# Mutating a nanobody against an RRM domain

The target is an RRM domain-containing protein from Euteleostomi.

Target sequence: LASTIVQVTNLSSAVSSEQMRTLFAFLGDIEELRLYPPDNTPLSFSSKVCYVKYREPSSVGVAQHLTNTVFIDRALIVVPCFLQPTVL

Starting nanobody, numbered sequentially like the target: QVQLVESGGGLVQAGGSLKVSCAASGRTISNYLVAWFRQAPGKEREFVSGILGSGGTKYADSVKGRFTISRDNTKNTVSLQMDSLKPEDTAVYYCAATKRLGTSWRRPSGYDYWGQGTQVTVSS

Here is the predicted structure of the unmutated complex.
């Protein structure tokens, strides 16, 4: 079965889960979205990563095309996540 | 800088079809989010349809199934095919474009470049 989840990296340190949801909802119906670290987390240093689960697998293909698109201040990396349960 | 010019508006009978086009100059818009907004008299500009550089499309519920947005990067244009037109589709149709993703694509404030608009009038 095709993946319904994308992993999004190279995110601006300023990004919020609301901004992620706004952009990625353009690409399909979102079932679940998790941004790590969560909004308003005090940080000494941190890489942000977001996981977006879509209702339809076809949305993963559409979302991948956002790779290299500048979002806020950095170019996104969007890849399918087949075995990334991960950080909840 | 990007300049956007809409064309193809006009008068059409209800149930008819019309295609509006948005031609860009100054810069290729192949990577831009391009959207159509419309504004009827006495109403706010409202989102109609959008297309990402990646090819993803979005439609307002009121036009879904009747309107089709498309992009032709060789001509640096975005078009909106409008079928099964209704009197409530009467409005000025505006083309808008942005490279800034992360602001609301539903609202006019999310877009940096705007055309002058083209009138679409649907008579009963």
């Amino acid at each position: 079965l095709a993946s319904t989840i994308v992993q999004v990296t190279n995110l601006s340190s300023a990004v919020s889960s609301e901004q992620m949801r706004t952009l990625f909802a353009f690409l399909g119906d979102i079932e679940e979205l998790r941004l790590y670290p969560p909004d308003n987390t005090p940080l000494s240093f941190s890489s942000k990563v977001c996981y977006v689960k879509y209702r339809e697998p076809s949305s993963v293909g559409v979302a991948q095309h956002l790779t290299n698109t500048v979002f806020i201040d950095r170019a996104l990396i969007v890849v399918p996540c087949f075995l990334q349960p991960t950080v909840l | 800088q990007v300049q956007l010019v809409e064309s193809g508006g006009g008068l059409v009978q209800a149930g008819g079809s019309l295609k509006v086009s948005c031609a860009a100059s100054g810069r290729t818009i192949s990577n831009y989010l391009v959207a159509w907004f419309r504004q009827a008299p006495g109403k706010e500009r409202e989102f109609v349809s959008g297309i990402l550089g990646s090819g993803g499309t979005k439609y307002a519920d009121s036009v879904k199934g009747r309107f089709t947005i498309s992009r032709d990067n060789t001509k640096n244009t975005v078009s909106l095919q409008m079928d099964s037109l209704k009197p409530e589709d009467t409005a000025v149709y505006y083309c808008a474009a942005t490279k800034r993703l992360g602001t609301s694509w539903r609202r006019p404030s999310g877009y940096d470049y705007w055309g002058q608009g083209t009138q679409v009038t649907v008579s009963s």

All the structures and effects here come from a prediction model, and real binding may differ.

## The binder's CDR2 and CDR3 loops

We begin with Ile51Asp in the binder's CDR2 and Leu101Gln in its CDR3. The model cannot place the starting nanobody reliably on the target, so neither old residue has a known partner. The mutant scores below the starting design, which remains our template, the best design so far. With two hydrophobic side chains made polar, the placement is still uncertain, and no contacts explain the drop.

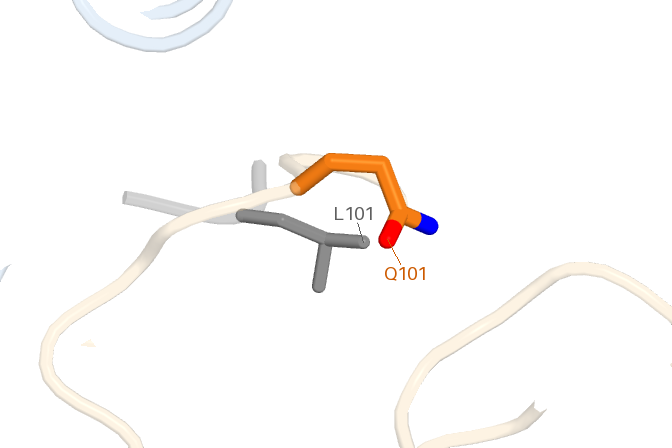
Leu101Gln, with the old binder laid onto the new pose, the old side chain gray and the new one orange; target residues, blue in these close-ups, are too distant to appear. The close-ups each come from a single predicted structure, whose polar contacts are dashed; only those that persist from model to model count as bonds in the text.

Next we pair Ser54Glu in CDR2 with Trp105Phe in CDR3, again at positions with no established contacts. Predicted affinity is lower. Adding a negative charge and shrinking an aromatic ring leaves the complex unresolved, so we cannot say which matters.

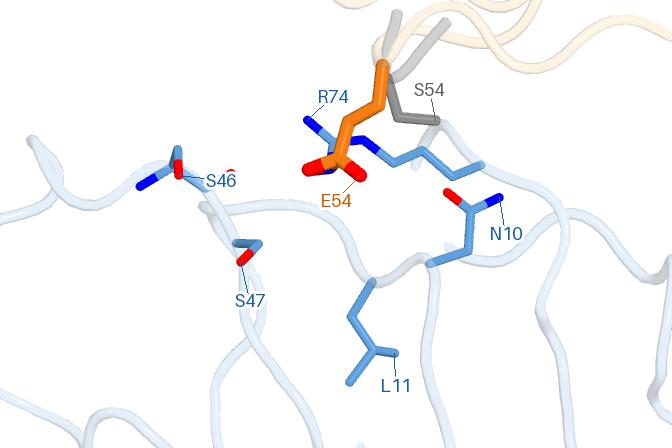
Ser54Glu, with the old binder laid onto the new pose, near target Asn10, Leu11, Ser46, Ser47 and Arg74.

Gly50Glu and Leu52Phe both add bulk to CDR2, where the old residues have no dependable partners. This mutant scores below the template. It finds no settled position on the target, so the structure offers no reason.

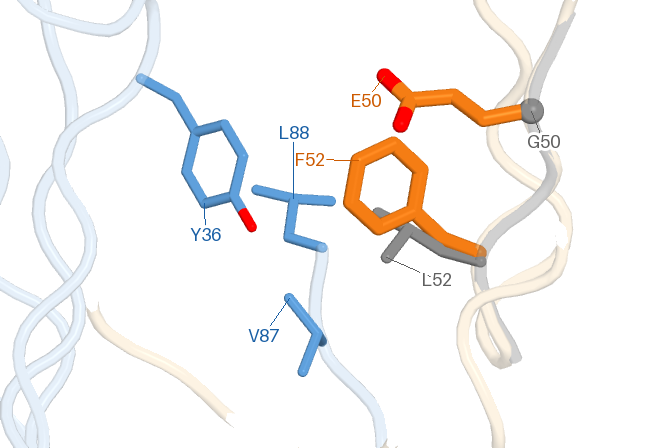
Leu52Phe and Gly50Glu, with the old binder laid onto the new pose, near target Tyr36, Val87 and Leu88.

Staying in CDR2, we take Leu52Tyr with Thr57Leu, and neither old side chain can be assigned a contact. The predicted affinity comes out lower. As with phenylalanine, a ring at position 52 brings no clear binding mode.

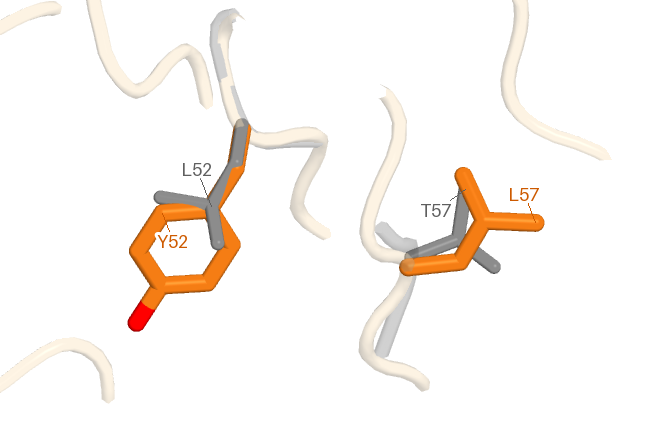
Leu52Tyr and Thr57Leu, with the old binder laid onto the new pose and no target residue near enough to draw.

Now consider Ser54Ile and Gly56Ala, at two small CDR2 residues that also lack known partners. The mutant scores far above the template and replaces it. We finally have a well-defined complex: binder Ile54 rests against target His65 and Leu66, and binder Ala56 against target Phe26, all on helices. Isoleucine probably supplies a nonpolar surface that serine could not, while alanine adds a methyl group and may stiffen the loop. Since they arrive together, they share the credit.

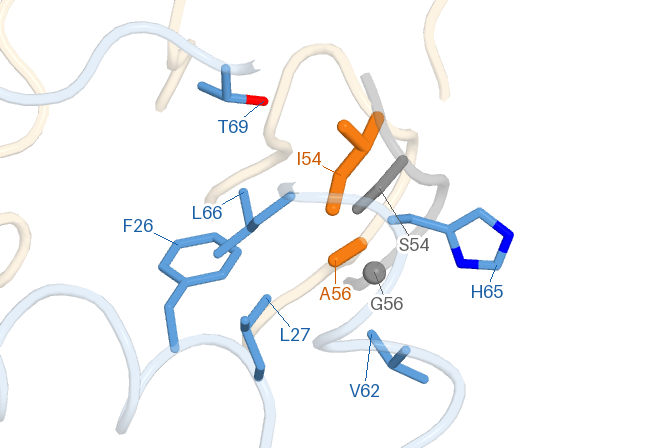
Ser54Ile and Gly56Ala among target Phe26, Leu27, Val62, His65, Leu66 and Thr69.

## Around the target's Phe26

From this template we make Lys58Arg and Arg100Tyr. Binder Lys58, in CDR2, lies against target Phe26, while Arg100, in CDR3, has no lasting contact. Predicted affinity is lower, so the template stays.

Locally, the result looks attractive. Arg58 keeps Phe26, hydrogen-bonds to the backbone of target Ala25 and forms a salt bridge with target Asp29, though Tyr100 finds no stable partner. Binder Leu101 gains contact with target Phe26, and binder Thr103 with target Gln19 and Phe71. But binder Ile54 loses target Leu66, and binder Trp105 loses its packing against target Thr22. Those losses may outweigh the gains, so a new salt bridge has to be judged with the whole interface in view.

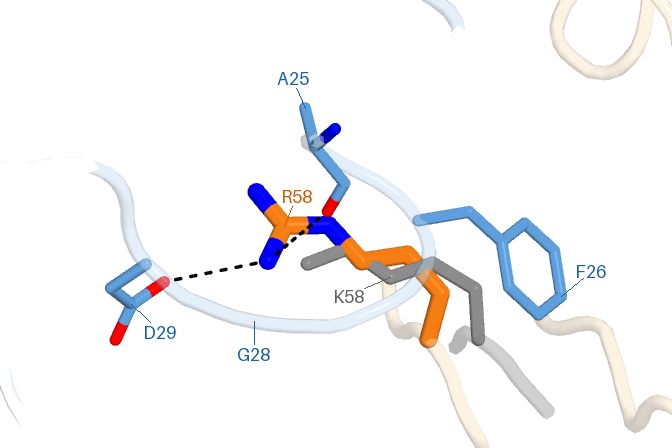
Lys58Arg beside target Ala25, Phe26, Gly28 and Asp29.

Ile51Pro and Leu52Pro put consecutive prolines into CDR2. In the template, Ile51 grazes target Phe26 and Leu52 sits firmly against it. The mutant scores far below the template, and the model can no longer place it. Proline restricts the backbone and lacks an amide hydrogen, so the pair may distort the stretch that presents CDR2 to the target.

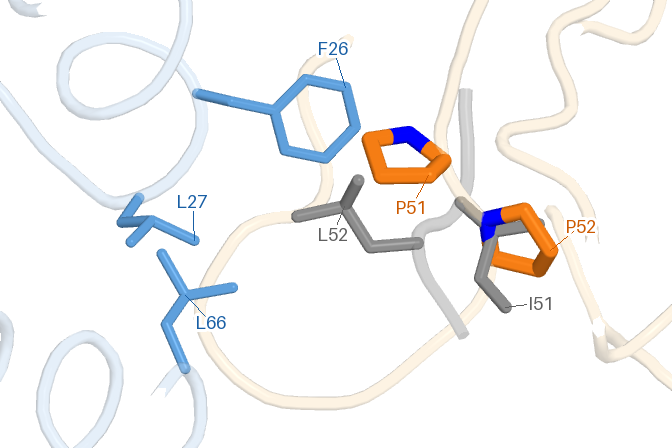
Leu52Pro and Ile51Pro, laid onto the template's pose, near target Phe26, Leu27 and Leu66.

With Ile54Val and Lys58Asn, we shorten the binder residue that meets target His65 and Leu66, along with one that meets Phe26. Predicted affinity is much lower, and the binding mode becomes uncertain. Valine is just one carbon smaller than isoleucine, while asparagine gives up lysine's long hydrocarbon stem and its charge. Reach may matter at either position, but this mutant cannot separate them.

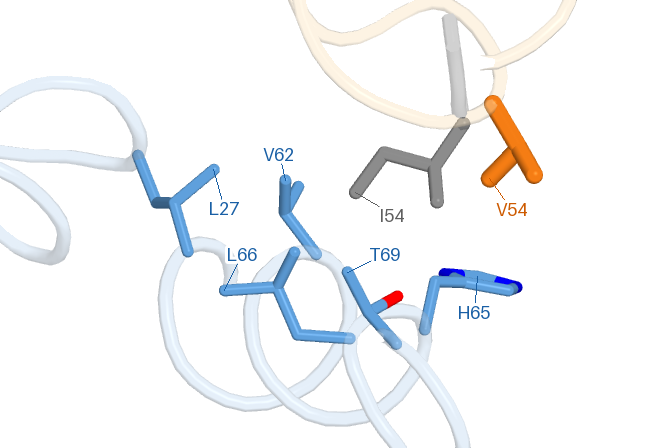
Ile54Val, laid onto the template's pose, near target Leu27, Val62, His65, Leu66 and Thr69.

## CDR3 and the helix carrying Thr22

Here Arg100Tyr returns, alongside Ser104Asp. Binder Arg100 has no consistent partner, and Ser104 only brushes target Thr22. This pair scores above the template, and we carry both mutations forward. Asp104 now makes fuller contact with Thr22, and Tyr100 lightly meets target Gln19 and Ile72. The larger side chain at 104 may fill the space beside the helix better. Tyr100 has now appeared in both a lower-scoring and a higher-scoring mutant, so its own contribution is unclear.

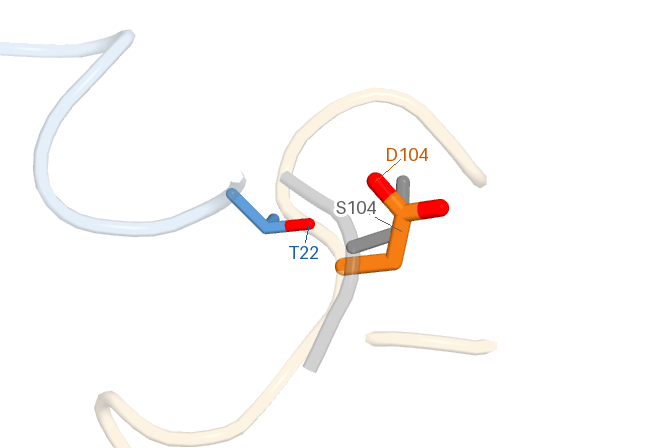
Ser104Asp next to target Thr22.

We then combine Lys58Arg with Trp105Tyr. In the current template, binder Lys58 lies against target Phe26 and hydrogen-bonds to the Ala25 backbone. Binder Trp105 covers target Thr22 and Phe26 and hydrogen-bonds to the Thr22 backbone. The mutant falls far below the template in score, with no reliable placement. Arg58 was compatible with a defined complex earlier, which casts suspicion on Tyr105, although the template has changed since. Tyrosine is aromatic, but it probably cannot reproduce tryptophan's broad face and hydrogen-bond geometry together.

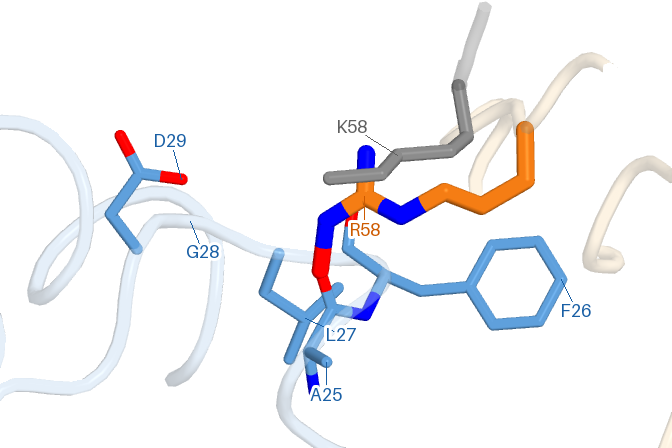
Lys58Arg near target Ala25, Phe26, Leu27, Gly28 and Asp29.

Leu33Arg and Trp105Asp bring charges to this patch. Binder Leu33, in CDR1, contacts target Phe26, and Trp105 spans Thr22 and Phe26 with its backbone hydrogen bond. Predicted affinity drops a long way.

Both new residues still touch Phe26, and binder Leu101 gains target Leu23. However, position 105 loses Thr22 and the hydrogen bond, binder Asp104 also loses Thr22, and binder Lys58 loses its bond to target Ala25. Charged groups are costly to take out of water, and a phenyl ring likely offers them too little in return.

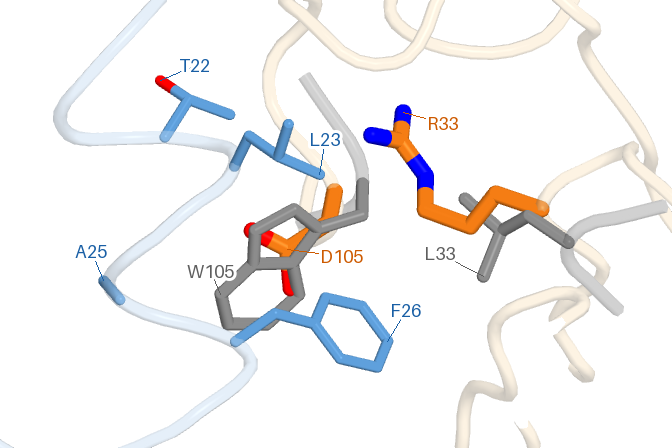
Trp105Asp and Leu33Arg with target Thr22, Leu23, Ala25 and Phe26.

Ile51Val and Thr103Phe alter two marginal contacts, those of binder Ile51 with target Phe26 and binder Thr103 with target Thr22. The mutant scores below the template. Val51 and Phe103 skim the same partners as before, so the added ring gains no evident packing. The contacts do not account for the decline.

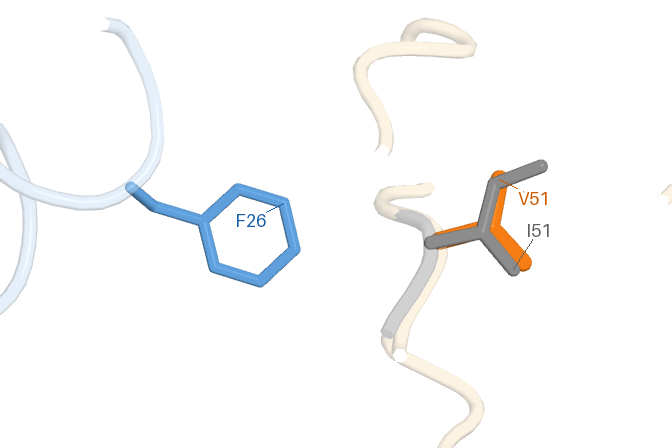
Ile51Val beside target Phe26.

## The rim of the interface and its neighbors

Lys99Arg and Gly102Ala both lie in CDR3. Binder Lys99 has no persistent contact, and Gly102 just reaches target Gln19 and Phe71. Predicted affinity is higher, and this mutant becomes the template. Ala102 nestles against target Phe71, on a strand, and Ile72, in the adjoining loop. A methyl group plausibly suits these hydrophobic neighbors, and it may also steady CDR3. Arg99 still has no regular partner, but we cannot exclude an indirect contribution.

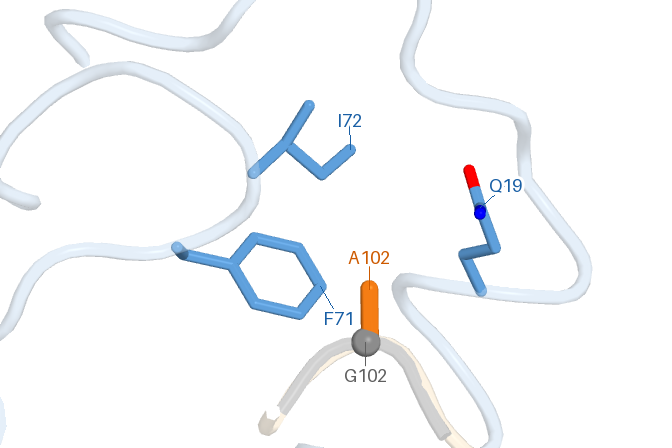
Gly102Ala with target Gln19, Phe71 and Ile72.

Next come Ala56Tyr and Thr103Asp. Binder Ala56 now sits in light contact with target Phe26, Leu27 and Val62, and Thr103 grazes target Thr22. The score is far below the template's, and the model loses its clear picture of the complex. Tyrosine may be too large for the space alanine occupies. Alternatively, Asp103 may be unfavorable right beside the binder's own negatively charged Asp104.

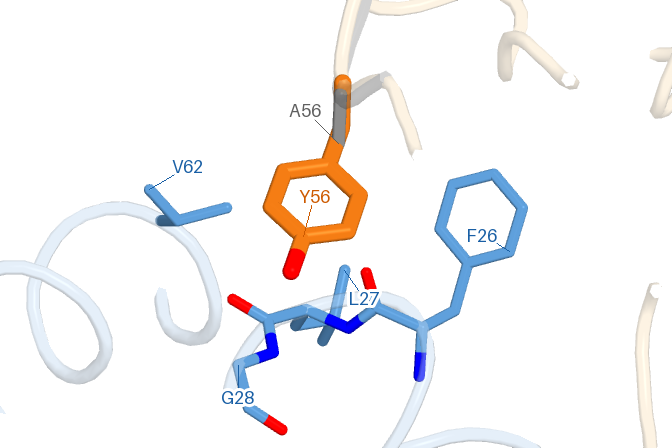
Ala56Tyr, laid onto the template's pose, near target Phe26, Leu27, Gly28 and Val62.

In Ile51Leu with Tyr100Glu, each old residue has only a glancing contact, binder Ile51 with target Phe26 and binder Tyr100 with target Gln19. Predicted affinity is far lower, and no dependable binding mode remains. Such light contacts hardly explain so large a loss. Leucine's different branching might disturb the support under CDR2, or glutamate might sit poorly near the hydrophobic Phe71 and Ile72 of the target.

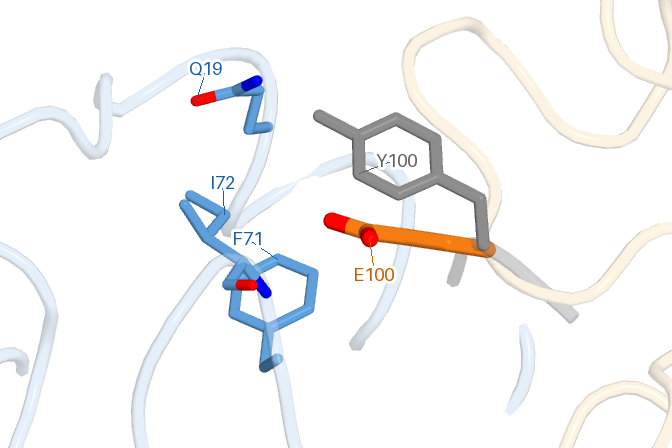
Tyr100Glu, laid onto the template's pose, near target Gln19, Phe71 and Ile72.

Asp104Arg and Trp105Val change adjacent CDR3 residues. Binder Asp104 rests on target Thr22, while Trp105 lies across Thr22, Ala25 and Phe26 and keeps its hydrogen bond to the Thr22 backbone. This mutant scores far below the template and cannot be placed with confidence. Valine has neither the indole's area nor its hydrogen-bond donor, which fits the other replacements at 105. The charge reversal at 104 could also contribute.

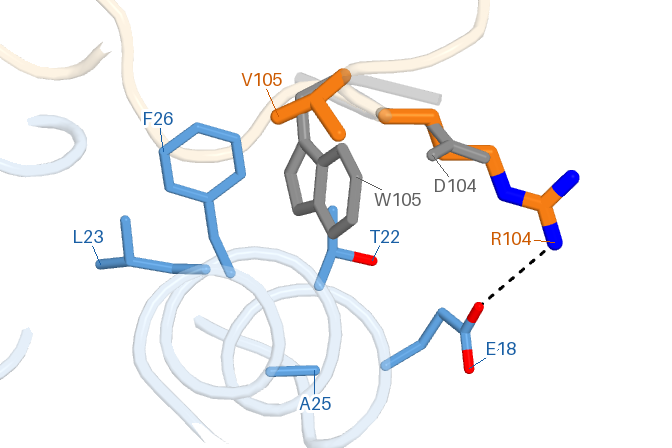
Trp105Val and Asp104Arg near target Glu18, Thr22, Leu23, Ala25 and Phe26.

We also have Leu52Ile with Leu101Tyr. Binder Leu52 presses against target Phe26, and Leu101 loosely borders target Leu23, Thr69, Val70 and Phe71. The predicted affinity is much lower. Ile52 retains Phe26, while Tyr101 settles against Thr69 alone. A rigid ring may fit this mostly nonpolar corner less well than leucine does, or isoleucine's branch near the backbone may shift CDR2. The contacts alone leave the size of the loss unexplained.

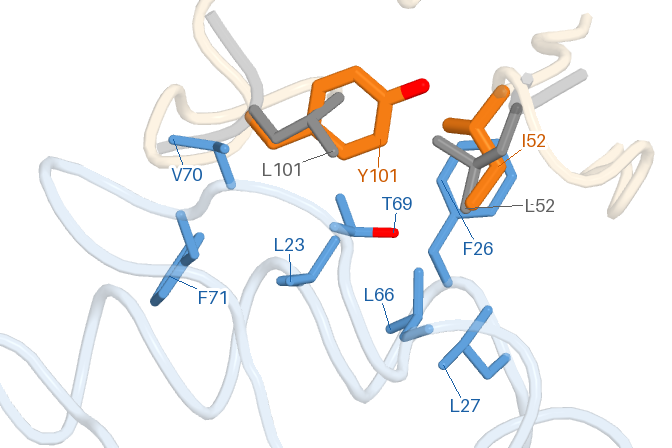
Leu101Tyr and Leu52Ile among target Leu23, Phe26, Leu27, Leu66, Thr69, Val70 and Phe71.

## The interface as a whole

The best design is the template that arose with Lys99Arg and Gly102Ala, and it also carries Ser54Ile, Gly56Ala, Arg100Tyr and Ser104Asp. It scores far above the starting nanobody, and the model is confident of its interface.

Its sequence is: QVQLVESGGGLVQAGGSLKVSCAASGRTISNYLVAWFRQAPGKEREFVSGILGIGATKYADSVKGRFTISRDNTKNTVSLQMDSLKPEDTAVYYCAATRYLATDWRRPSGYDYWGQGTQVTVSS

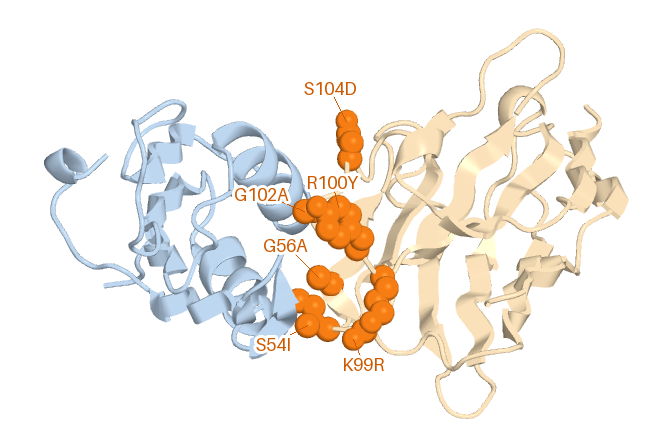
The final complex, with the target pale blue, the binder pale orange and the side chains that differ from the start as orange spheres.

So what does this target want? The predictions favor a largely nonpolar cover for its Phe26, supplied by binder Leu33, Leu52, Trp105 and the long stem of Lys58. They also favor hydrogen bonds to the backbone of that helix, from binder Lys58 to target Ala25 and from binder Trp105 to target Thr22, with Asp104 resting against Thr22 as well.

Around this center, the preferred designs have a hydrophobic side chain of isoleucine's size at binder position 54, against target His65 and Leu66. They have small alanines at 56, near target Phe26, and at 102, against target Phe71 and Ile72.

The predictions disfavor replacing binder Trp105, putting prolines at 51 and 52, shortening 54 and 58, adding rings at 56 or 101, and placing new charges directly on target Phe26. Every mutation here comes with a partner, so these preferences are firmer for the pairs than for any single position.